User: The target is a DUF3152 domain-containing protein from Myxococcota: MGASGPGMSTLNLWLLGWLLSARSFLDLGAGESLDAAREHIRGQEYWVLRDPARPTVPFREARERGAIGYRVLIEVGLEAELPTWVRTVGAVLDDPRGWKAAGRELVRVDARERFVVLLARPQTVDRLCRPLRTVGKYSCGRAGRASLNLTRWREGAAPWGEEIEGYRVYMINHEVGHLLGMPHQRCEGEGEPAAVMVQQTMGLGGCEPSGWPAARELERLGARWNRLFGSEDSG

The starting design is a 70-residue minibinder: MSEIEKEDELNALEFVFYMLLYIKGEEKEGSPYILTDELRKEFEEVLEKNKDSPFKEKVKEIKKLIKSLK

This is the structural model for those sequences.
Amino acid sequence: MGASGPGMSTLNLWLLGWLLSARSFLDLGAGESLDAAREHIRGQEYWVLRDPARPTVPFREARERGAIGYRVLIEVGLEAELPTWVRTVGAVLDDPRGWKAAGRELVRVDARERFVVLLARPQTVDRLCRPLRTVGKYSCGRAGRASLNLTRWREGAAPWGEEIEGYRVYMINHEVGHLLGMPHQRCEGEGEPAAVMVQQTMGLGGCEPSGWPAARELERLGARWNRLFGSEDSG
Amino acid sequence: MSEIEKEDELNALEFVFYMLLYIKGEEKEGSPYILTDELRKEFEEVLEKNKDSPFKEKVKEIKKLIKSLK
């Protein structure tokens, strides 16, 4: 069945107005609150999240800066993962070691996002990721969504051992990498840091685990960005 | 076709598909993504590389979108 276009995760002005009016404030403890709207995607409800540490950028400003806009979601009922979930996504995508090293900022926007990063229960991820087979175990990046599996978020993966926080960096960058058009990689050599597009949940091929893009991945993405934006900024 | 190859193929097609949708949706306000002749050729090469793809609906959608853009 035909996949939904990017407009499926993006709200038109009328629908956005209704979602904003239905906002709720989530209490995150420690004096923080989360102004969260709700969004429905393929039979499940999500909170649309903001990060007080990283204010939302108006989409026109993001466009003027040449930034890549995203939004962060969490399936309703997973609020125990807040604020760690939204803070981690923001920190990873804003890190100078991440995809932005290829030459474009990634910023959370109020509309017209390029992609969504969401955390969901395994069966919800499986539904969102079809026709890819995630089998209750894996995350995926497709259809404008980085759909992260709650079990992997909580438990990590065997090749990463007990390095849960590092694995979270990897899973965010890996699935966003798919949305940026980056193909899978293989381990380049024994003991080398794995490229982030290696399927590190499954194995490392002799590489060391790494959650950050390799230099060659950043070069490839940078060249792609130059073509997509017409290379006017290189002057 | 391996699952890795299938995933990479779908992701390549979807990247092209969503980029075309963003270009189309932003035409009224100026898009940061411009469908130059060079970029169009790049997207068409992705289609040719994947002409025998099991993801026939996505290929069909991309061809329709490319045709609709000048």
């Amino acid at each position: 069945m035909g996949a939904s276009g990017p407009g499926m995760s993006t709200l038109n002005l009328w629908l956005l107005g209704w979602l904003l009016s239905a906002r709720s404030f989530l209490d995150l403890g420690a004096g923080e609150s989360l102004d969260a709207a709700r969004e429905h995607i393929r039979g499940q409800e999500y909170w649309v999240l903001r990060d007080p540490a990283r204010p939302t950028v108006p989409f026109r400003e993001a466009r003027e800066r040449g930034a890549i806009g995203y939004r962060v979601l969490i399936e309703v009922g997973l609020e125990a993962e807040l604020p760690t979930w939204v803070r981690t996504v923001g920190a990873v995508l804003d890190d100078p070691r991440g995809w932005k090293a290829a030459g474009r900022e990634l910023v959370r926007v109020d509309a017209r996002e390029r992609f969504v990063v969401l955390l969901a229960r395994p069966q919800t991820v499986d539904r969102l990721c079809r026709p890819l087979r995630t089998v209750g175990k894996y995350s995926c990046g497709r259809a404008g969504r980085a759909s992260l599996n709650l079990t992997r978020w909580r438990e990590g993966a065997a090749p990463w051992g007990e390095e849960i926080e590092g694995y979270r960096v990897y899973m965010i960058n890996h699935e966003v990498g798919h949305l940026l058009g980056m193909p899978h990689q293989r381990c380049e050599g024994e003991g080398e840091p794995a490229a982030v597009m290696v399927q590190q949940t499954m194995g490392l091929g002799g590489c060391e685990p790494s959650g950050w893009p390799a230099a060659r991945e950043l070069e490839r993405l940078g060249a792609r960005w130059n073509r997509l934006f017409g290379s006017e900024d290189s002057g | 076709m391996s699952e890795i190859e299938k995933e990479d193929e779908l992701n390549a097609l979807e990247f092209v598909f969503y980029m075309l949708l963003y270009i189309k949706g932003e035409e009224k306000e100026g898009s940061p993504y411009i469908l130059t002749d060079e970029l169009r050729k790049e997207f068409e090469e992705v289609l040719e590389k994947n002409k025998d793809s099991p993801f026939k609906e996505k290929v069909k959608e991309i061809k329709k979108l490319i045709k609709s853009l000048k």

Where does it sit?

Expert: Its first helix lies along the target. Near one end, the binder's E7, D8 and N11 hydrogen-bond to the target's H178 or H184. Midway, binder E14 pairs with target R142, while binder F15 and M19 touch a patch including target L180 and L228. Farther along, binder E26 and E29 meet a cluster of target arginines: R60, R63 and R112. All structures and binding effects here are computed from modelled interfaces, not measured.

User: With F15L + E26D + E29Q, would you predict a stronger or weaker binder?

Expert: Much weaker, with no reliable pose. The binder's F15 rests against target L180, G181 and R224, and leucine offers less surface. E26D shortens one arm reaching the arginines, and E29Q neutralizes the other. Any of these could matter. The starting design remains the incumbent, the best so far.

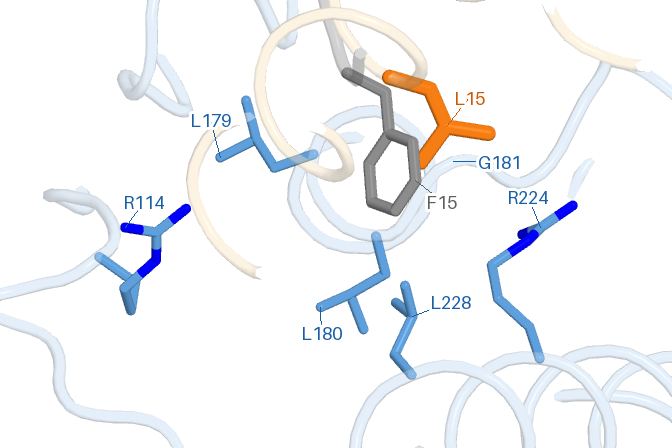
F15L near target L180, G181 and R224, with the old side chain gray, the new one orange and target residues blue. Dashes in these pictures mark polar contacts in a single prediction; the text counts only contacts that most of the models share.

User: Verdict on E14D + L21G?

Expert: Predicted to be highly detrimental, with no dependable placement. Aspartate keeps the charge that binder E14 presents to target R142, but has less reach. Binder L21 has no steady target contact, though glycine could destabilize its helix. This variant alone cannot separate the two.

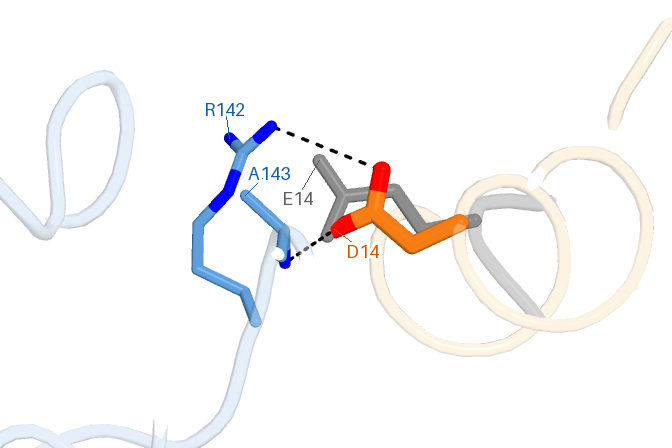
E14D beside target R142 and A143.

User: Would D8K + K58L be worth keeping for binding purposes?

Expert: No, predicted binding falls sharply and the pose becomes uncertain. Binder D8 lies against target P183 and hydrogen-bonds to H184, including its backbone. Lysine cannot accept hydrogen bonds as a carboxylate does, making it a likelier cause than the change at K58, which sits away from the interface in helix 3.

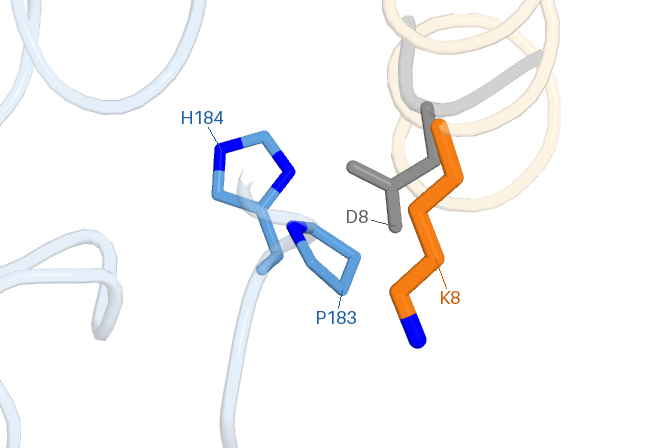
D8K near target P183 and H184, overlaid on the earlier design's pose.

User: True or false: E14D + M19L + S31T weakens binding.

Expert: False, it is predicted to bind more strongly and becomes the incumbent. Binder D14 preserves the salt bridge to target R142 and the hydrogen bond to the A143 backbone. L19 keeps target L228 but leaves R114, and in the loop T31 gains a hydrogen bond to target R112. The pose shifts, bringing binder L35 and R40 to target A143 and parting binder E29 from target R60. No single mutation can take the credit, but D14 is evidently tolerated, which casts suspicion on L21G in the earlier pair.

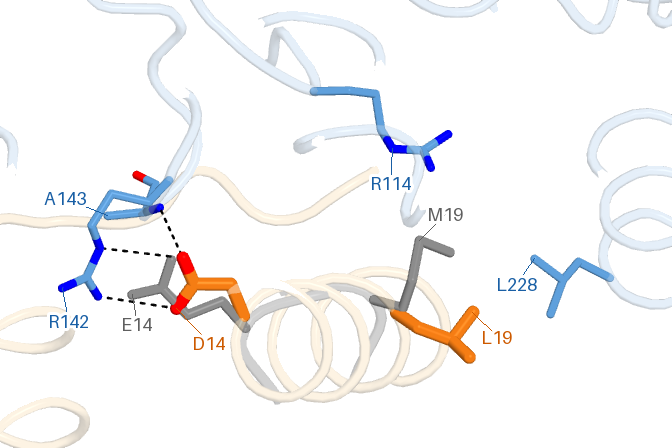
E14D and M19L with target R114, R142, A143 and L228.

User: What's the effect of L21G + T31S + I34V?

Expert: Negative, strongly so in the prediction, which finds no convincing pose. T31S restores the starting residue, possibly loosening the contact with target R112, while binder L21 and I34 have no steady target contacts. Both variants containing G21 fare badly, suggesting that the first helix needs support there.

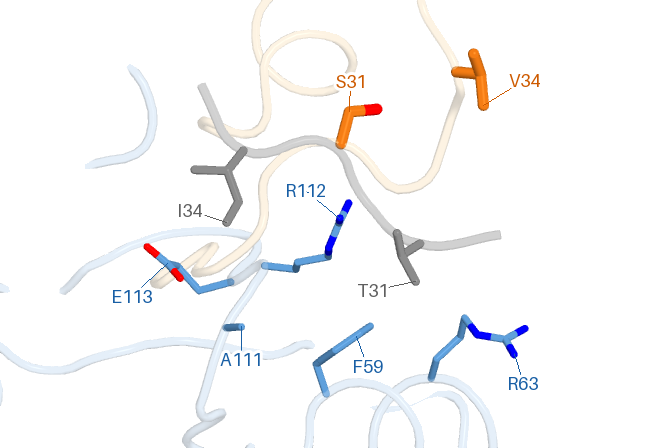
T31S and I34V near target F59, R63 and R112, overlaid on the earlier design's pose.

User: Classify E29L + E44Y: enhancing, neutral or detrimental?

Expert: Detrimental to predicted affinity. Binder position 29 makes no steady contact before or after. In helix 2, Y44 lies against target R142 but cannot form the salt bridge E44 makes. Packing also disappears between binder L35 and R40 and target A143, and between binder D8 and target P183. These losses may add up, and the incumbent stays.

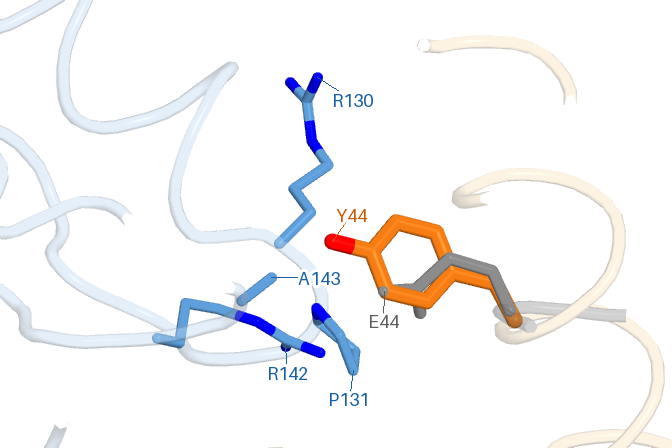
E44Y near target P131, R142 and A143.

User: Does F43M + E61A give a stronger or weaker binder?

Expert: Neither; predicted binding is comparable, so the incumbent holds. Binder F43 only grazes target R142, M43 has no steady contact, and position 61 is off the interface. Binder E44 trades target R142 for R42, so that particular pairing appears replaceable.

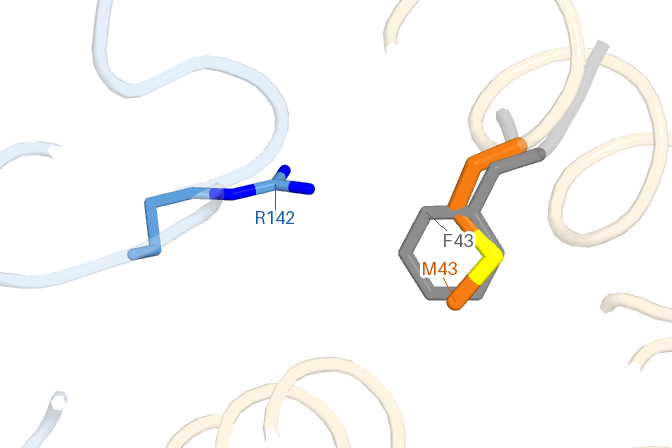
F43M beside target R142.

User: Your verdict on D8L + E29D?

Expert: Severely detrimental in the prediction, with no trustworthy pose. Binder E29 has no steady partner to lose, whereas leucine at position 8 cannot hydrogen-bond to target H184. As with lysine, losing those bonds is the plausible explanation.

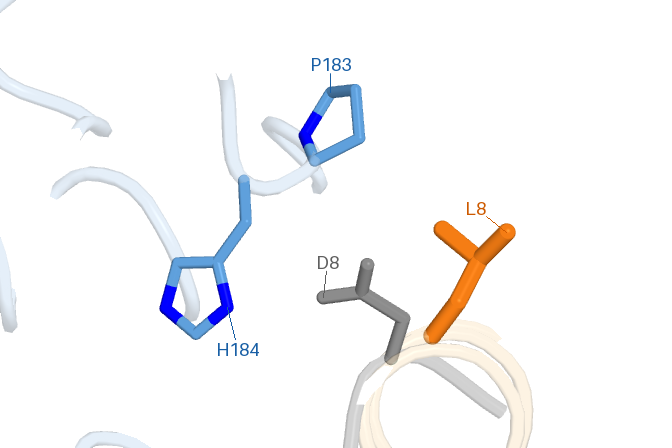
D8L beside target P183 and H184.

User: Is E29Y + F43M + E61A worth adopting?

Expert: Yes, predicted binding improves, and this becomes the incumbent. F43M + E61A alone is neutral, so E29Y makes the difference in this background. Yet none of the three new residues steadily touches the target, so the reason is unclear. Elsewhere, binder P32 gains packing with target F59 and a backbone hydrogen bond to R112, and binder E7 gains one to target H178. Some packing at target A143 goes, as does binder E44's bridge to target R142.

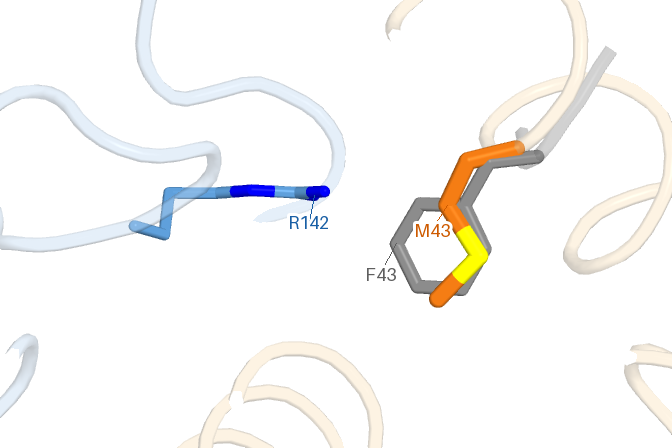
F43M with target R142.

User: True or false: I4V + D14R + F15Y makes a weaker binder.

Expert: True, far weaker by prediction, and it has no settled pose. D14R puts a positive charge opposite target R142, where repulsion is likely. I4V also trims the side chain touching target H184 and Q199, and F15Y adds a hydroxyl to the ring against target L180 and L228. Their separate costs are unknown.

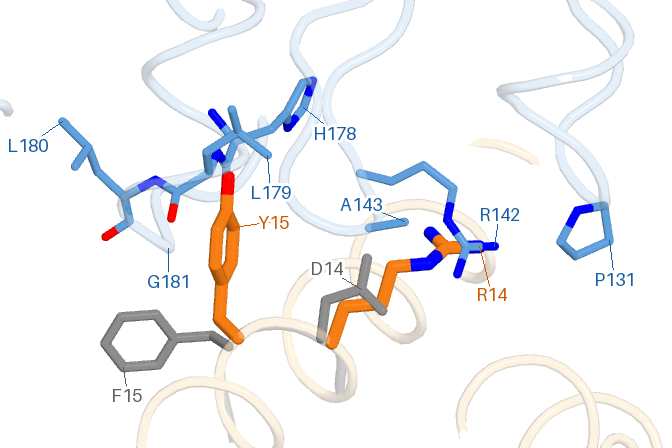
F15Y and D14R near target R142, A143, L180 and G181, overlaid on the earlier design's pose.

User: What does E7S + D14H + Y33D do to binding?

Expert: Negative: the predicted loss is large and the placement unreliable. Binder E7 touches target L132 and H184 and hydrogen-bonds to H178. Serine removes its like-charge encounter with target E175 but may be too short for those contacts. Histidine at 14 gives up the charge that pairs with target R142, while binder Y33 only brushes target R112.

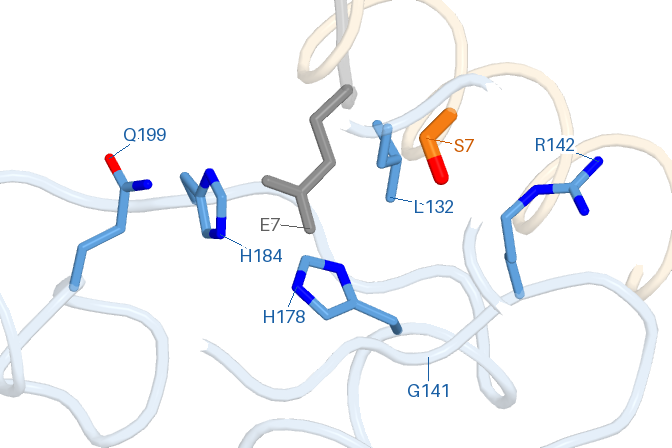
E7S near target L132, H178 and H184.

User: How would you classify D14H + R40H + L47Y?

Expert: Strongly detrimental to predicted affinity, again without a credible pose. Binder R40 hydrogen-bonds to the target's A143 backbone, despite lying near the like-charged R145, and the shorter histidine may not reach. Binder L47 hardly meets target R142. The change shared with the previous variant is the loss of the acid at 14.

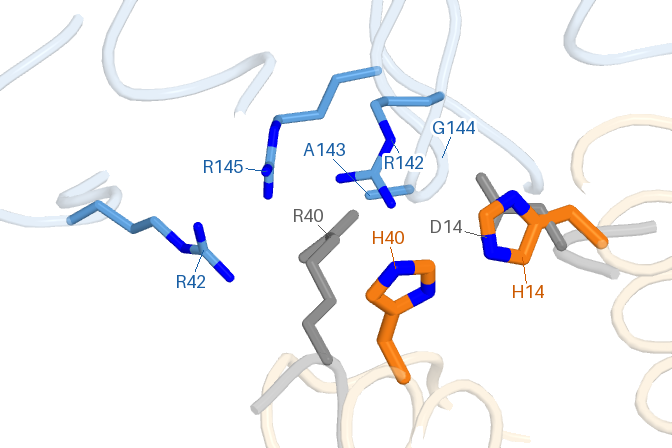
R40H and D14H among target R42, R142, A143 and R145.

User: Stronger or weaker with L10V + D14I + T31E?

Expert: Much weaker, as predicted, with no clear docking position. Valine shrinks the binder side chain resting on target P131, L132 and R142, and isoleucine at 14 cannot form a salt bridge. Binder T31 now only skims target F59, R63 and R112. An acid could suit those arginines, but the other mutations may mask any benefit.

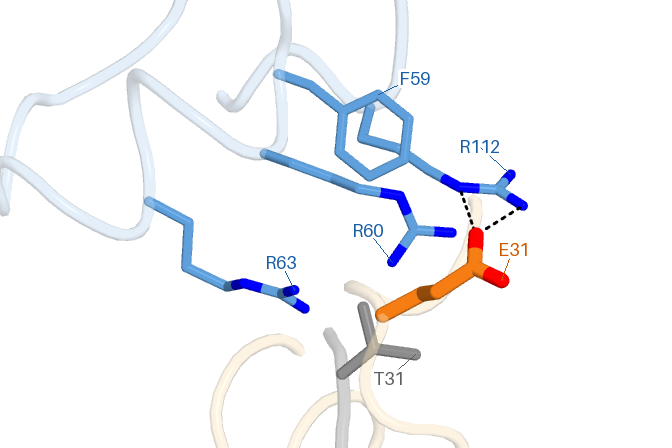
T31E near target F59, R60, R63 and R112.

User: And the verdict on N11T + T31D?

Expert: Predicted to be beneficial, making it the new incumbent. Binder T11 keeps the hydrogen bond to target H178 and adds packing against G181. D31 turns a glancing contact into salt bridges with target R60 and R63, while resting on R112. Binder Y18 also moves from target A143 to R114. Charge complementarity is an appealing explanation, though neither mutation is tested alone.

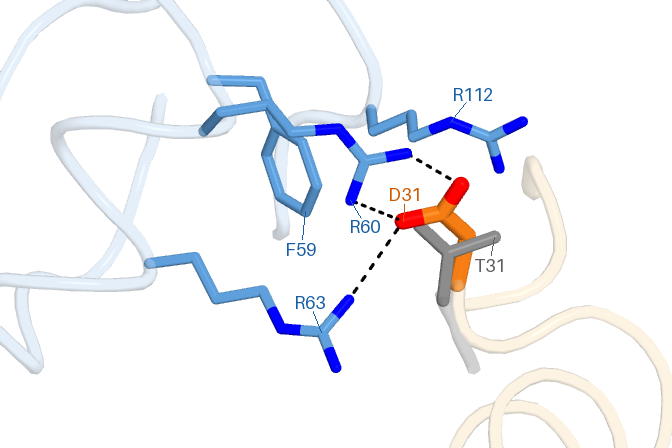
T31D with target F59, R60, R63 and R112.

User: Would D8Q + L19P + I34S be worth keeping?

Expert: No, predicted binding drops steeply and no pose is secure. Glutamine changes the charge and reach of the binder residue bonded to target H184. Proline probably distorts the first helix where L19 meets target L228, and serine removes the bulk that I34 now sets against target R112.

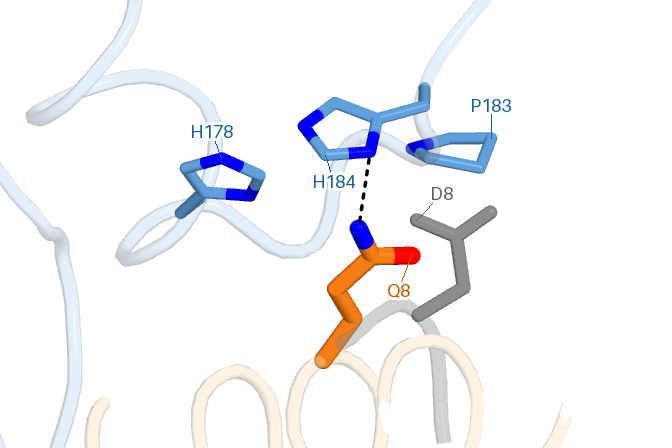
D8Q near target H178, P183 and H184.

User: Which design comes out best?

Expert: The one carrying N11T + E14D + M19L + E29Y + S31D + F43M + E61A relative to the start. Its predicted binding is far better than the starting design's, and its modelled interface is confident: MSEIEKEDELTALDFVFYLLLYIKGEEKYGDPYILTDELRKEMEEVLEKNKDSPFKEKVKAIKKLIKSLK

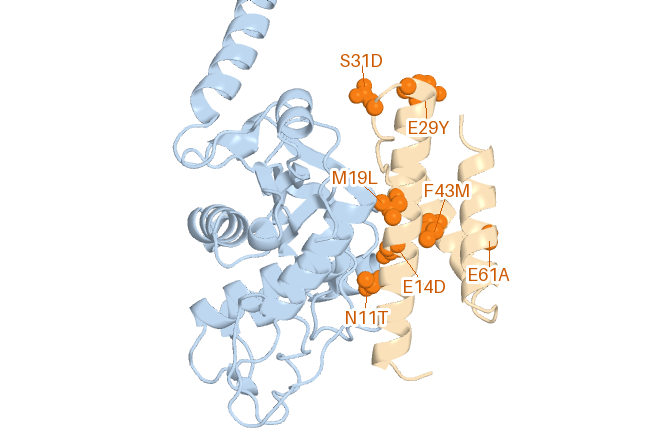
The whole final complex, with the target pale blue, the binder pale orange and side chains that differ from the start as orange spheres.

User: What does this target want from a binder?

Expert: The predictions favor acids at binder position 8, for hydrogen bonds to target H184, and at 14, for target R142 and the A143 backbone. Every variant removing either acid fares badly, though always alongside other mutations. Nearby, binder E7 and a small polar residue at 11 engage target H178.

The favored design sets nonpolar binder side chains against the target's exposed patches: I4 at H184, L10 at P131 and L132, F15 at L180, and L19 at L228. Binder E26 and D31 answer the target's R60 and R63 region with negative charge, as D37 and E44 do at target R42. Tyrosine at binder position 29 is favored without a direct contact. The predictions argue against glycine or proline within the first helix, and against neutralizing or reversing the charge at 8 or 14.